Engineer: The target is an ACT domain-containing protein from Lentisphaerota.

Target sequence: MAIRQLSIFLENRVGRLASVAKALGDAGINIRGLSVADTKDFGILRLIVDDVVAAENVLRSHDTVCQINDVTAVDVDNQPGGLAKVLTALNEAAVNVEYMYAIAEPKGVRPVMIFRFGDAKDAAMAALQKAGVHLYDEQDLLGK

Starting nanobody, numbered sequentially along the chain: EVQLVESGGGLVQAGGSLRLSCVASGISLEGKLVAWYRQPPGNERDWVATILKDATYYADSVKGRFTVSRDNAKNTLYLQMNSLEPEDTATYYCWDDDYNIWGQGTLVTVSS

Predicted structure:
Amino acid sequence: MAIRQLSIFLENRVGRLASVAKALGDAGINIRGLSVADTKDFGILRLIVDDVVAAENVLRSHDTVCQINDVTAVDVDNQPGGLAKVLTALNEAAVNVEYMYAIAEPKGVRPVMIFRFGDAKDAAMAALQKAGVHLYDEQDLLGK
Amino acid sequence: EVQLVESGGGLVQAGGSLRLSCVASGISLEGKLVAWYRQPPGNERDWVATILKDATYYADSVKGRFTVSRDNAKNTLYLQMNSLEPEDTATYYCWDDDYNIWGQGTLVTVSS
């Protein structure tokens, strides 16, 4: 159950992030979620989009190189302790989380967290399923 | 198991050159976002250079002196370091973004 993410290396230049967002928007590609890992010297922009192949093509035509990564989309109860339940299940299975971020959903849908597990992915998915945590595929999340 | 193993460090005189290697196992580096960092003695780890597909990026302090490259057939990341200065003395680390893993590092010492 893998979701494809785009990762973009951004040198710290004024307007670079806005240019990426504009290029995708002009092409009719919706950004479902994003995360920026930033330092003073560079940033890594991580994107969940509704059409990753089209997005990669659009970005390439705007001189933007990106990587496609596999990530896991996890349903989180929109109640106190929802994220803690997920993280507790992962800790009990000794699974390391490489990074995580939330997807912004405009219609009050249940919170979705994006996780990167690295080589512990299969163990992570098994632990979450055993704990009764719902995992999305691209059809469920993106409507494909 | 995913591993990154750096090599090629050593002692070199100022003005000299070294080539560092980072061999990956358990993953392919082809097309991936991979970087070199360095940690000078007693200091924080600093970013040095990044390669993503054919695009390369450099910290200002090394531009024009260092070149990052990748050999897909050998699954190896390289850092060519020219015109070395004593300030380049550090342990150099290879890092992969996709798995967020580091190598164990290779020490470069530049004598004046």
């Amino acid at each position: 159950m893998a979701i494809r993410q785009l990762s973009i290396f951004l040198e710290n230049r004024v307007g670079r992030l806005a240019s990426v967002a504009k290029a995708l928007g002009d092409a009719g590609i919706n950004i479902r979620g994003l995360s920026v890992a930033d330092t003073k010297d560079f940033g890594i922009l991580r994107l969940i989009v509704d059409d990753v192949v089209a997005a990669e093509n659009v970005l390439r035509s705007h001189d933007t190189v990106c990587q496609i990564n596999d990530v896991t989309a996890v349903d989180v109860d929109n109640q106190p302790g929802g994220l803690a339940k997920v993280l507790t299940a992962l800790n009990e299975a000794a699974v390391n989380v490489e990074y995580m971020y939330a997807i912004a959903e405009p219609k009050g849908v249940r919170p979705v967290m994006i996780f990167r597990f690295g080589d512990a992915k299969d163990a992570a998915m098994a632990a979450l399923q055993k704990a009764g945590v719902h995992l999305y595929d691209e059809q469920d999340l993106l409507g494909k | 198991e995913v591993q990154l193993v750096e090599s090629g460090g050593g002692l070199v005189q100022a003005g000299g050159s070294l080539r560092l290697s980072c061999v990956a196992s358990g993953i392919s580096l082809e097309g991936k976002l991979v970087a070199w960092y360095r940690q000078p003695p007693g200091n924080e780890r600093d970013w040095v250079a990044t390669i993503l597909k054919d695009a390369t990026y450099y910290a200002d302090s090394v531009k024009g002196r260092f070149t990052v490259s990748r050999d897909n057939a050998k699954n190896t990341l390289y850092l060519q370091m020219n015109s070395l200065e004593p300030e380049d003395t550090a342990t150099y680390y290879c890092w992969d973004d996709d798995y967020n893993i580091w190598g164990q590092g290779t020490l470069v010492t530049v004598s004046s």

Analyst: All structures and binding outcomes here are computer predictions, not measurements.

Engineer: The first mutant combines K32S, L33N and D97L. What do those residues touch, and what happens?

Analyst: Binder Lys32 grazes target Gln67. Leu33 rests against target Phe9 and Ile44, with a backbone hydrogen bond to Gln67, while Asp97 salt-bridges target Arg46 and hydrogen-bonds Gln67. The mutant is predicted to bind far more weakly, so the starting design stays. No reliable binding arrangement emerges; lost packing and a lost charge pair may both contribute.

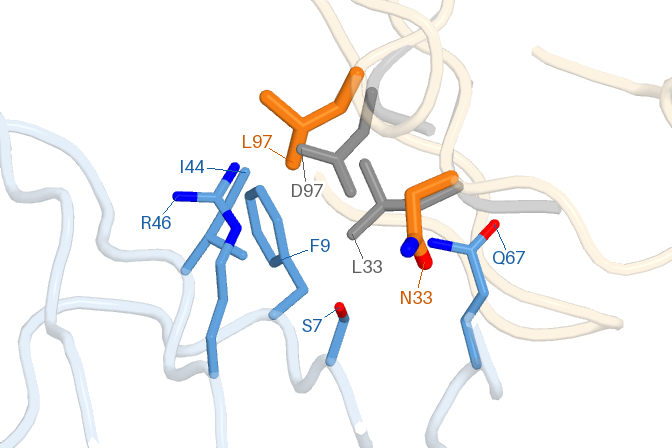
D97L and L33N overlaid on the earlier pose, with old side chains gray, new ones orange, and target residues, including Phe9, Ile44 and Arg46, blue. Dashes in these pictures mark polar contacts in a single prediction; a bond that most other predictions lack is treated as absent in the text.

Engineer: What about G31S, K53Y and Y99K?

Analyst: Gly31 brushes target Gln67. Lys53 salt-bridges target Glu56, touches Val65 and hydrogen-bonds the Cys66 backbone, and Tyr99 lies against target Gly118 and Asp119. This combination ranks higher and becomes the best design so far. Ser31 still brushes Gln67, Tyr53 keeps only the Val65 contact, and Lys99 pairs with Asp119, though close to the target's positive Arg116. The new salt bridge may help, but no mutation is isolated.

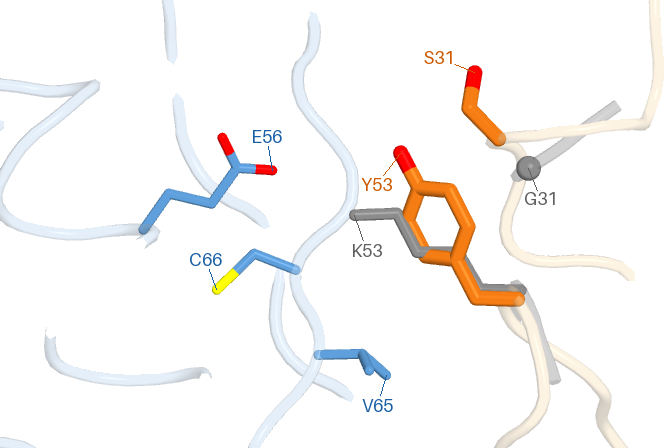
K53Y and G31S, with target Glu56, Val65 and Cys66.

Engineer: And Y57F alone?

Analyst: Tyr57 sits against target Phe9 and Glu11. The mutation is predicted to weaken binding greatly, leaving no dependable pose. Only a hydroxyl is removed, which suggests that group matters, although the packing contacts don't explain why.

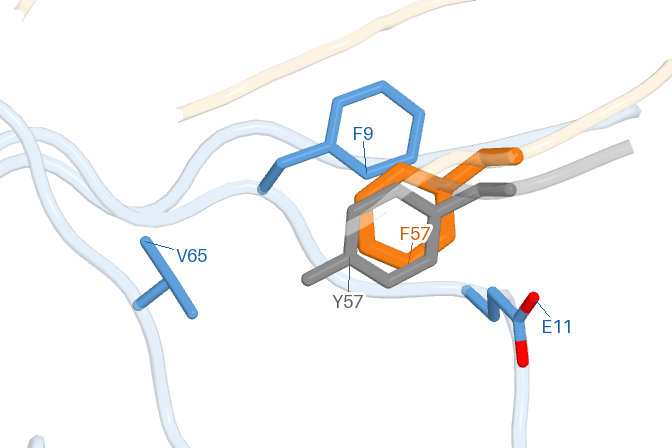
Y57F beside target Phe9, Glu11 and Val65.

Engineer: How do T50V, L52F and A55L fare?

Analyst: Thr50 contacts target Phe9, Leu52 lies along target Val65, Cys66 and Gln67, and Ala55 just reaches Val65. The calculation strongly disfavors the set and cannot place the binder with confidence. Bulkier side chains at 52 and 55 might crowd that stretch of the target.

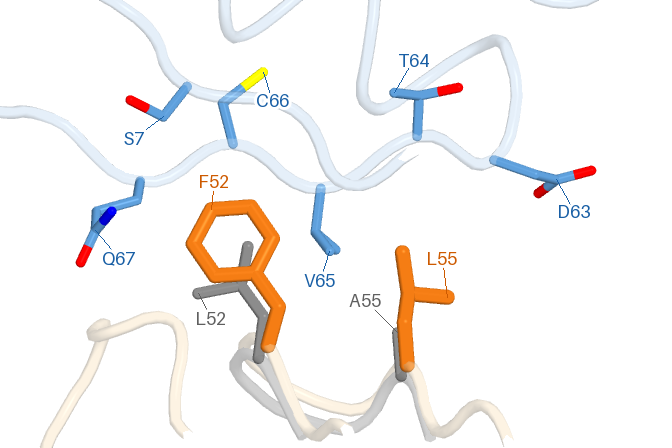
L52F and A55L superimposed on the earlier pose, near target Val65, Cys66 and Gln67.

Engineer: Suppose the mutations are T50D, L52M, Y58W and K99T.

Analyst: Thr50 and Leu52 have those same contacts, Tyr58 skims target Glu11, and Lys99 pairs with target Asp119 near Arg116. This mutant ranks far lower, and its contacts are uncertain. One possible cost is a charge beside target Phe9, since aspartate sheds water reluctantly.

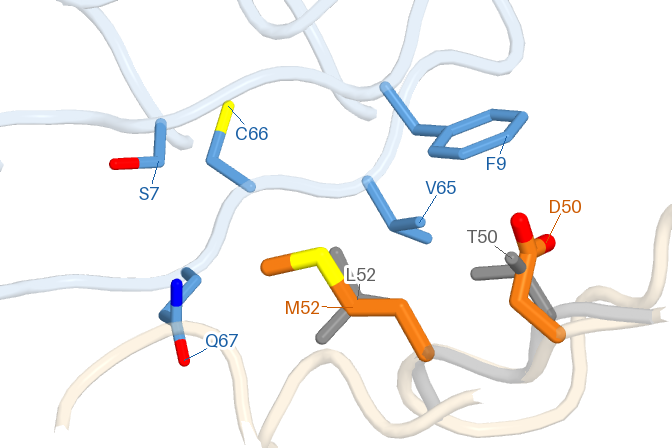
L52M and T50D on the earlier pose, with target Phe9, Val65 and Gln67.

Engineer: What does Y58D do by itself?

Analyst: Tyr58 has only marginal contact with target Glu11. Aspartate there is predicted to diminish binding sharply, with no trustworthy pose. There is little packing to lose, so repulsion from the negative Glu11 is a plausible cause.

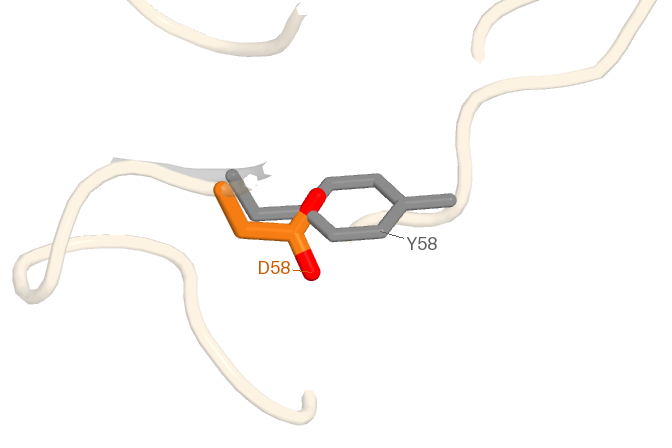
Y58D, with no target residue close enough to be drawn.

Engineer: Take L33A, L52F, Y57L and D98S together.

Analyst: Leu33 and Tyr57 both meet target Phe9, and Leu52 covers target Val65 through Gln67. Asp98 hydrogen-bonds target Asn69 and holds Arg116 through a salt bridge and a backbone hydrogen bond. Predicted binding is much weaker, and no clear pose remains. Packing and charge pairing change at once, so blame cannot be assigned.

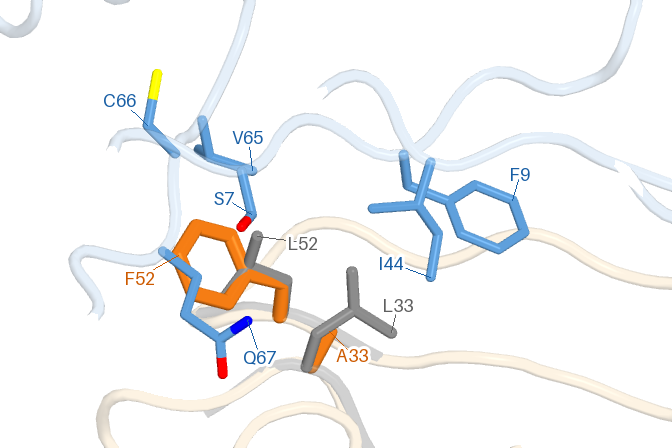
L52F and L33A set onto the earlier pose, near target Phe9, Ile44 and Val65.

Engineer: What comes of S31T, T50D and L52Y?

Analyst: Ser31 lightly touches target Gln67, Thr50 meets target Phe9, and Leu52 follows the target's Val65 stretch. The trio is heavily disfavored by the calculation, without a credible placement. Charge at 50 or an aromatic ring at 52 may again fit poorly, though neither is tested alone.

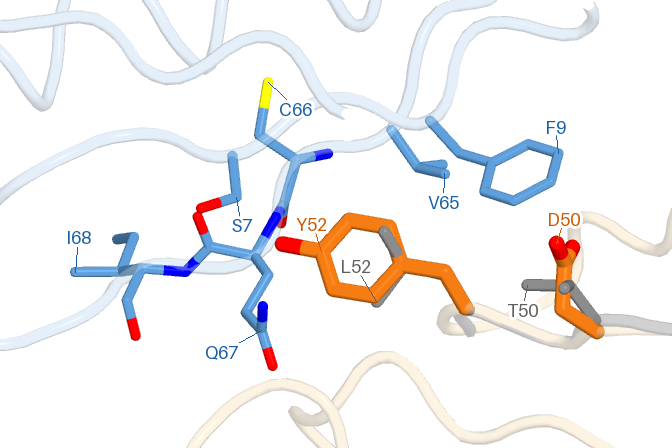
L52Y and T50D overlaid on the earlier pose, with target Phe9, Val65 and Gln67.

Engineer: How about N100D?

Analyst: Asn100 only just reaches target Glu98. The mutant ranks much lower and has no settled pose. Aspartate is almost the same shape as asparagine, so the likely problem is its negative charge near Glu98.

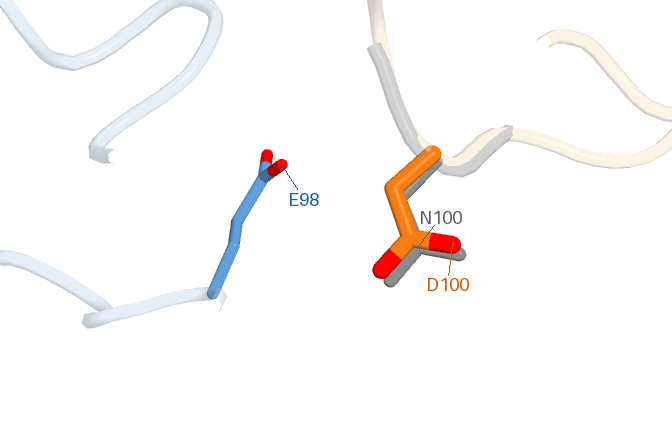
N100D on the earlier pose, beside target Glu98.

Engineer: And D97Y?

Analyst: Asp97 forms a salt bridge with target Arg46 and a hydrogen bond with Gln67. The mutation is predicted to strengthen binding, and it joins the best design so far. Tyr97 hydrogen-bonds target Ser7 and Arg46 and presses against Ser7 and Ile44. Its ring adds packing while the residue remains a polar partner for Arg46, which probably outweighs the lost salt bridge.

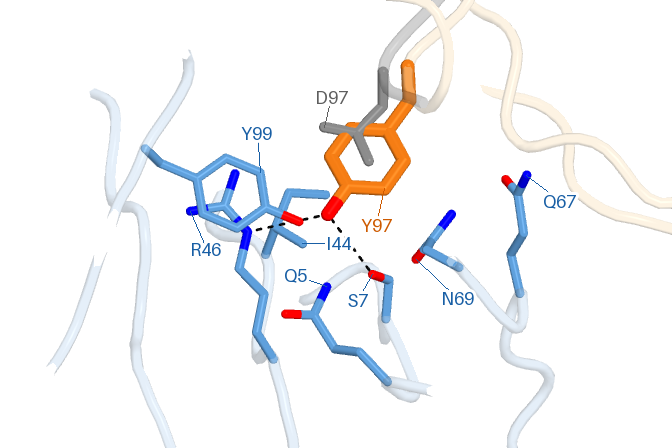
D97Y among target Ser7, Ile44, Arg46 and Gln67.

Engineer: What happens with Y53V, Y57H, Y58H and Y97N?

Analyst: On the target, Tyr53 touches Val65, Tyr57 meets Phe9 and Glu11, Tyr58 grazes Glu11, and Tyr97 engages Ser7, Ile44 and Arg46. Replacing these binder tyrosines is predicted to weaken binding severely. The complex cannot be modelled reliably, but the smaller side chains may leave gaps.

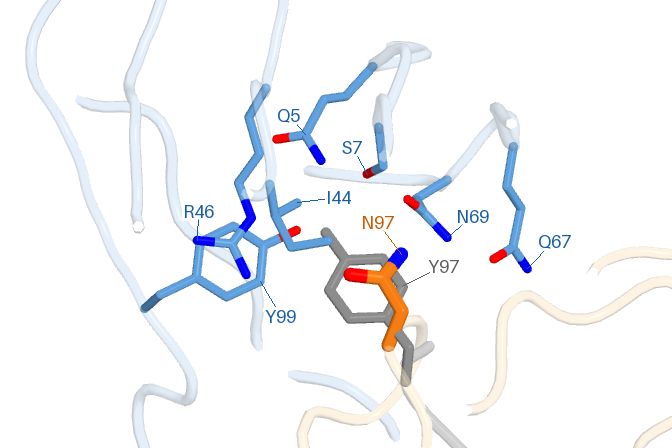
Y97N with target Ser7, Ile44 and Arg46.

Engineer: And with T50M, Y53M, Y57E and Y97T?

Analyst: The three tyrosines have the contacts just described, and Thr50 adjoins target Phe9. This mutant falls far down the ranking, with no convincing pose. Glutamate at 57 could repel target Glu11, and threonine probably lacks the reach of Tyr97.

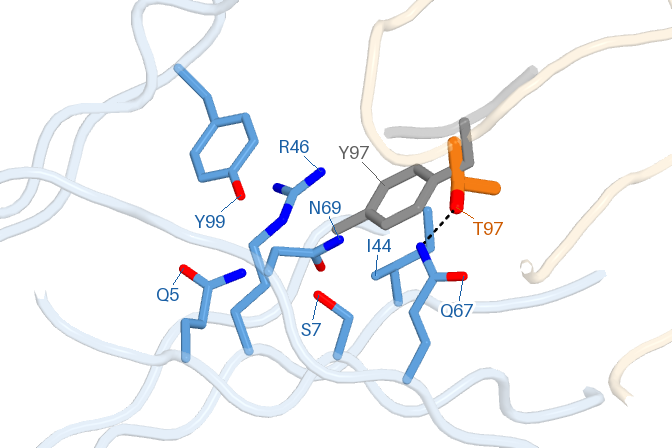
Y97T near target Ser7, Ile44 and Arg46.

Engineer: What is the effect of L33I?

Analyst: Leu33 leans on target Phe9, and its backbone hydrogen-bonds Gln67. Predicted binding is essentially unchanged, so leucine stays. The binder adopts a different pose, where Ile33 contacts target Ile44. One hydrophobic contact may be standing in for another.

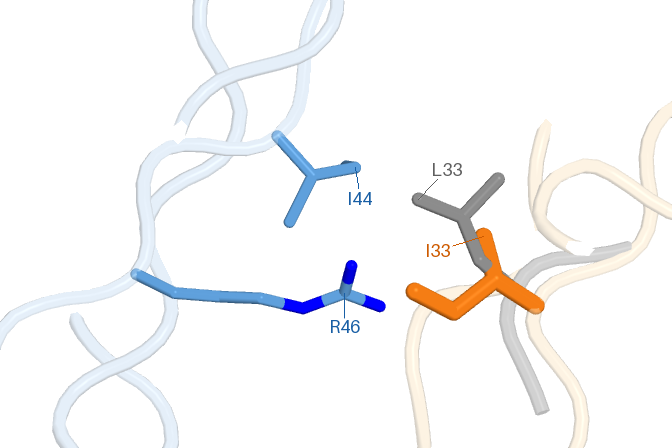
L33I with target Ile44 and Arg46, the old binder laid onto the new pose.

Engineer: What about S31G?

Analyst: Ser31 makes only glancing contact with target Gln67. The mutant ranks about level, and serine is retained. Glycine touches Gln67 just as lightly, suggesting that this side chain contributes little here.

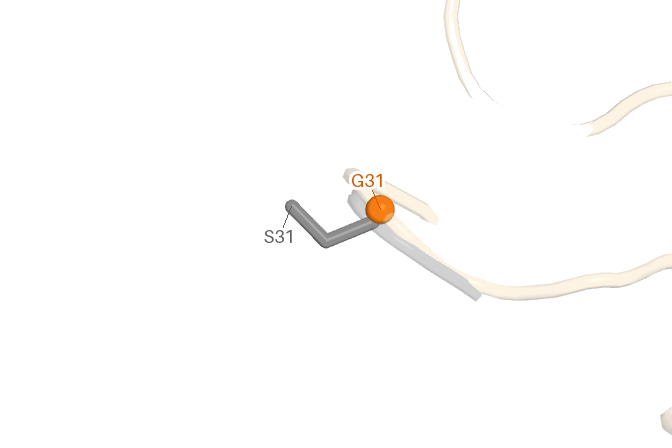
S31G, with no target residue near enough to show.

Engineer: Consider Y57H, Y58R, Y97F and D98Y.

Analyst: Tyr57 contacts target Phe9 and Glu11, which Tyr58 also skims. Tyr97 hydrogen-bonds target Ser7 and Arg46, and Asp98 holds target Asn69 and Arg116. The calculation disfavors this mutant by a wide margin and leaves its placement unresolved. Losing the hydroxyl at 97, the charge at 98 or the tyrosine at 57 could each matter.

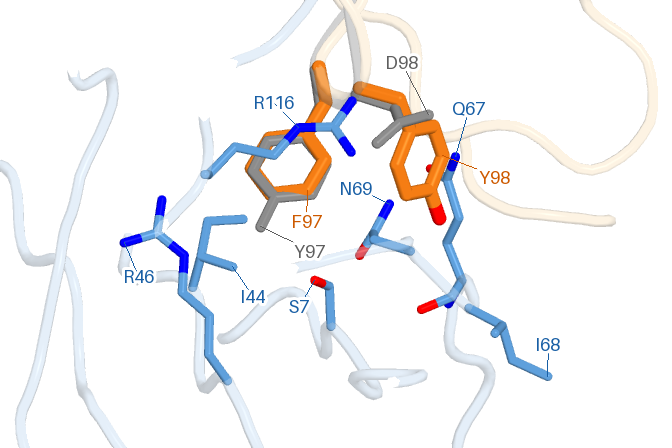
Y97F and D98Y superimposed on the earlier pose, with target Ser7, Arg46, Asn69 and Arg116.

Engineer: How do S28D, L33I, Y53K and Y58R fare?

Analyst: Ser28 has no consistent target contact. Leu33 meets target Phe9 and Gln67, Tyr53 touches target Val65, and Tyr58 brushes target Glu11. Together the mutations are predicted to boost binding, giving a new best design so far.

Ile33 nestles against target Ser7 and Gln67 and keeps the backbone hydrogen bond. Lys53 regains its salt bridge with target Glu56 and its hydrogen bond to the Cys66 backbone, while the binder's unchanged Asp54 gains a salt bridge with target Arg60. Neither Asp28 nor Arg58 steadily touches the target. The charge pairs are a plausible source of the gain, but the credit belongs to the set.

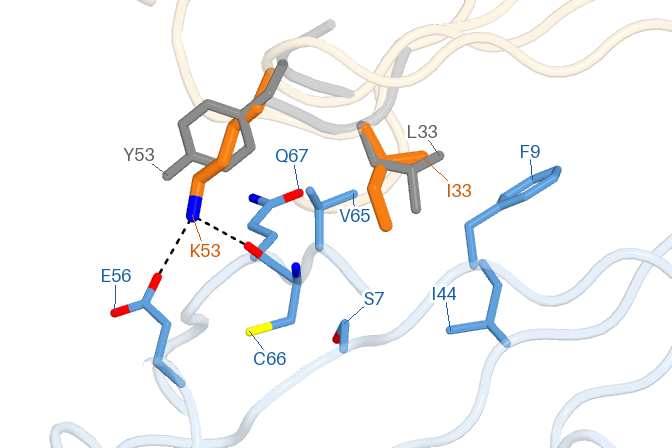
L33I and Y53K with target Ser7, Glu56, Cys66 and Gln67.

Engineer: What about S31N, Y97L and D98T?

Analyst: Ser31 grazes target Gln67, Tyr97 engages target Ser7, Ile44 and Arg46, and Asp98 holds target Asn69 and Arg116. The mutant is predicted to bind far more weakly, with no reliable pose. Leucine cannot make side-chain hydrogen bonds and threonine cannot make a salt bridge, so two neighboring anchors are probably damaged.

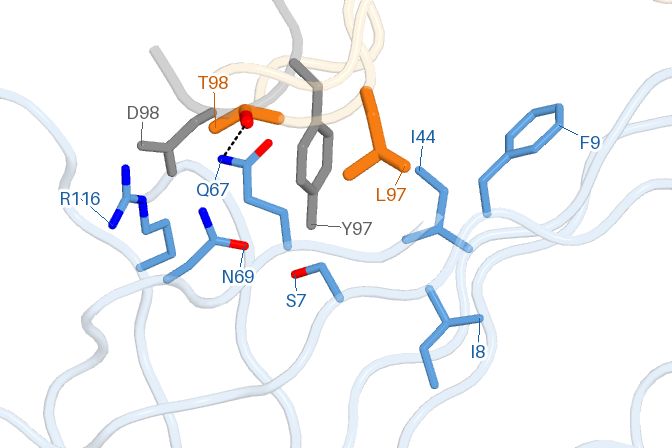
Y97L and D98T near target Ser7, Ile44, Asn69 and Arg116.

Engineer: Which design is best overall?

Analyst: The one carrying S28D, G31S, L33I, Y58R, D97Y and Y99K, with position 53 back at its original lysine. It ranks far higher than the start, and its interface is predicted with confidence.

Final sequence: EVQLVESGGGLVQAGGSLRLSCVASGIDLESKIVAWYRQPPGNERDWVATILKDATYRADSVKGRFTVSRDNAKNTLYLQMNSLEPEDTATYYCWDYDKNIWGQGTLVTVSS

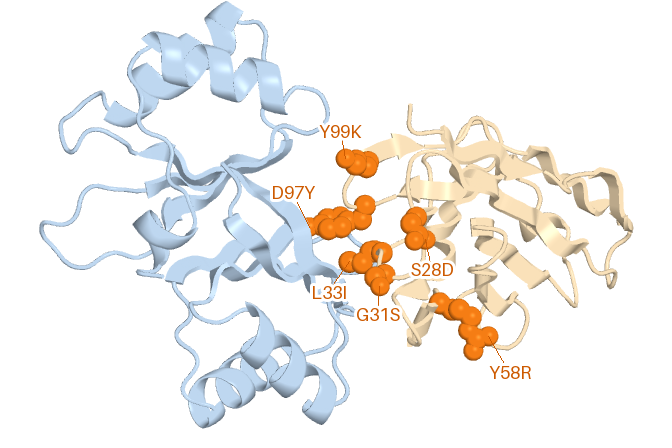
The whole final complex, with the target pale blue, the binder pale orange, and side chains that differ from the start as orange spheres.

Engineer: What does this target want from a binder?

Analyst: The predictions favor hydrophobic packing supported by matched polar partners. The binder's framework aromatics Tyr37 and Trp47 cover target Phe42, while Trp47, Thr50 and Tyr57 gather around target Phe9. The clearest evidence is for tyrosines: at 57 even phenylalanine is strongly disfavored, and at 97 tyrosine outranks aspartate, reaching target Ile44 while hydrogen-bonding Ser7 and Arg46. Position 33 accepts leucine or isoleucine. Small, neutral Thr50 and aliphatic Leu52 look worth keeping, though they change only alongside other mutations.

Among charges, the favored design pairs binder Asp46 with target Lys40, Lys53 with target Glu56, Asp54 with target Arg60, and Asp98 with target Arg116. Lys99 is less certain, since it ends up near Arg116 without its earlier salt bridge.

The predictions argue against acidic residues at binder positions 58 and 100, near target Glu11 and Glu98. More tentatively, they also disfavor a negative charge at 50, aromatic bulk at 52, and giving up the aspartate at 98.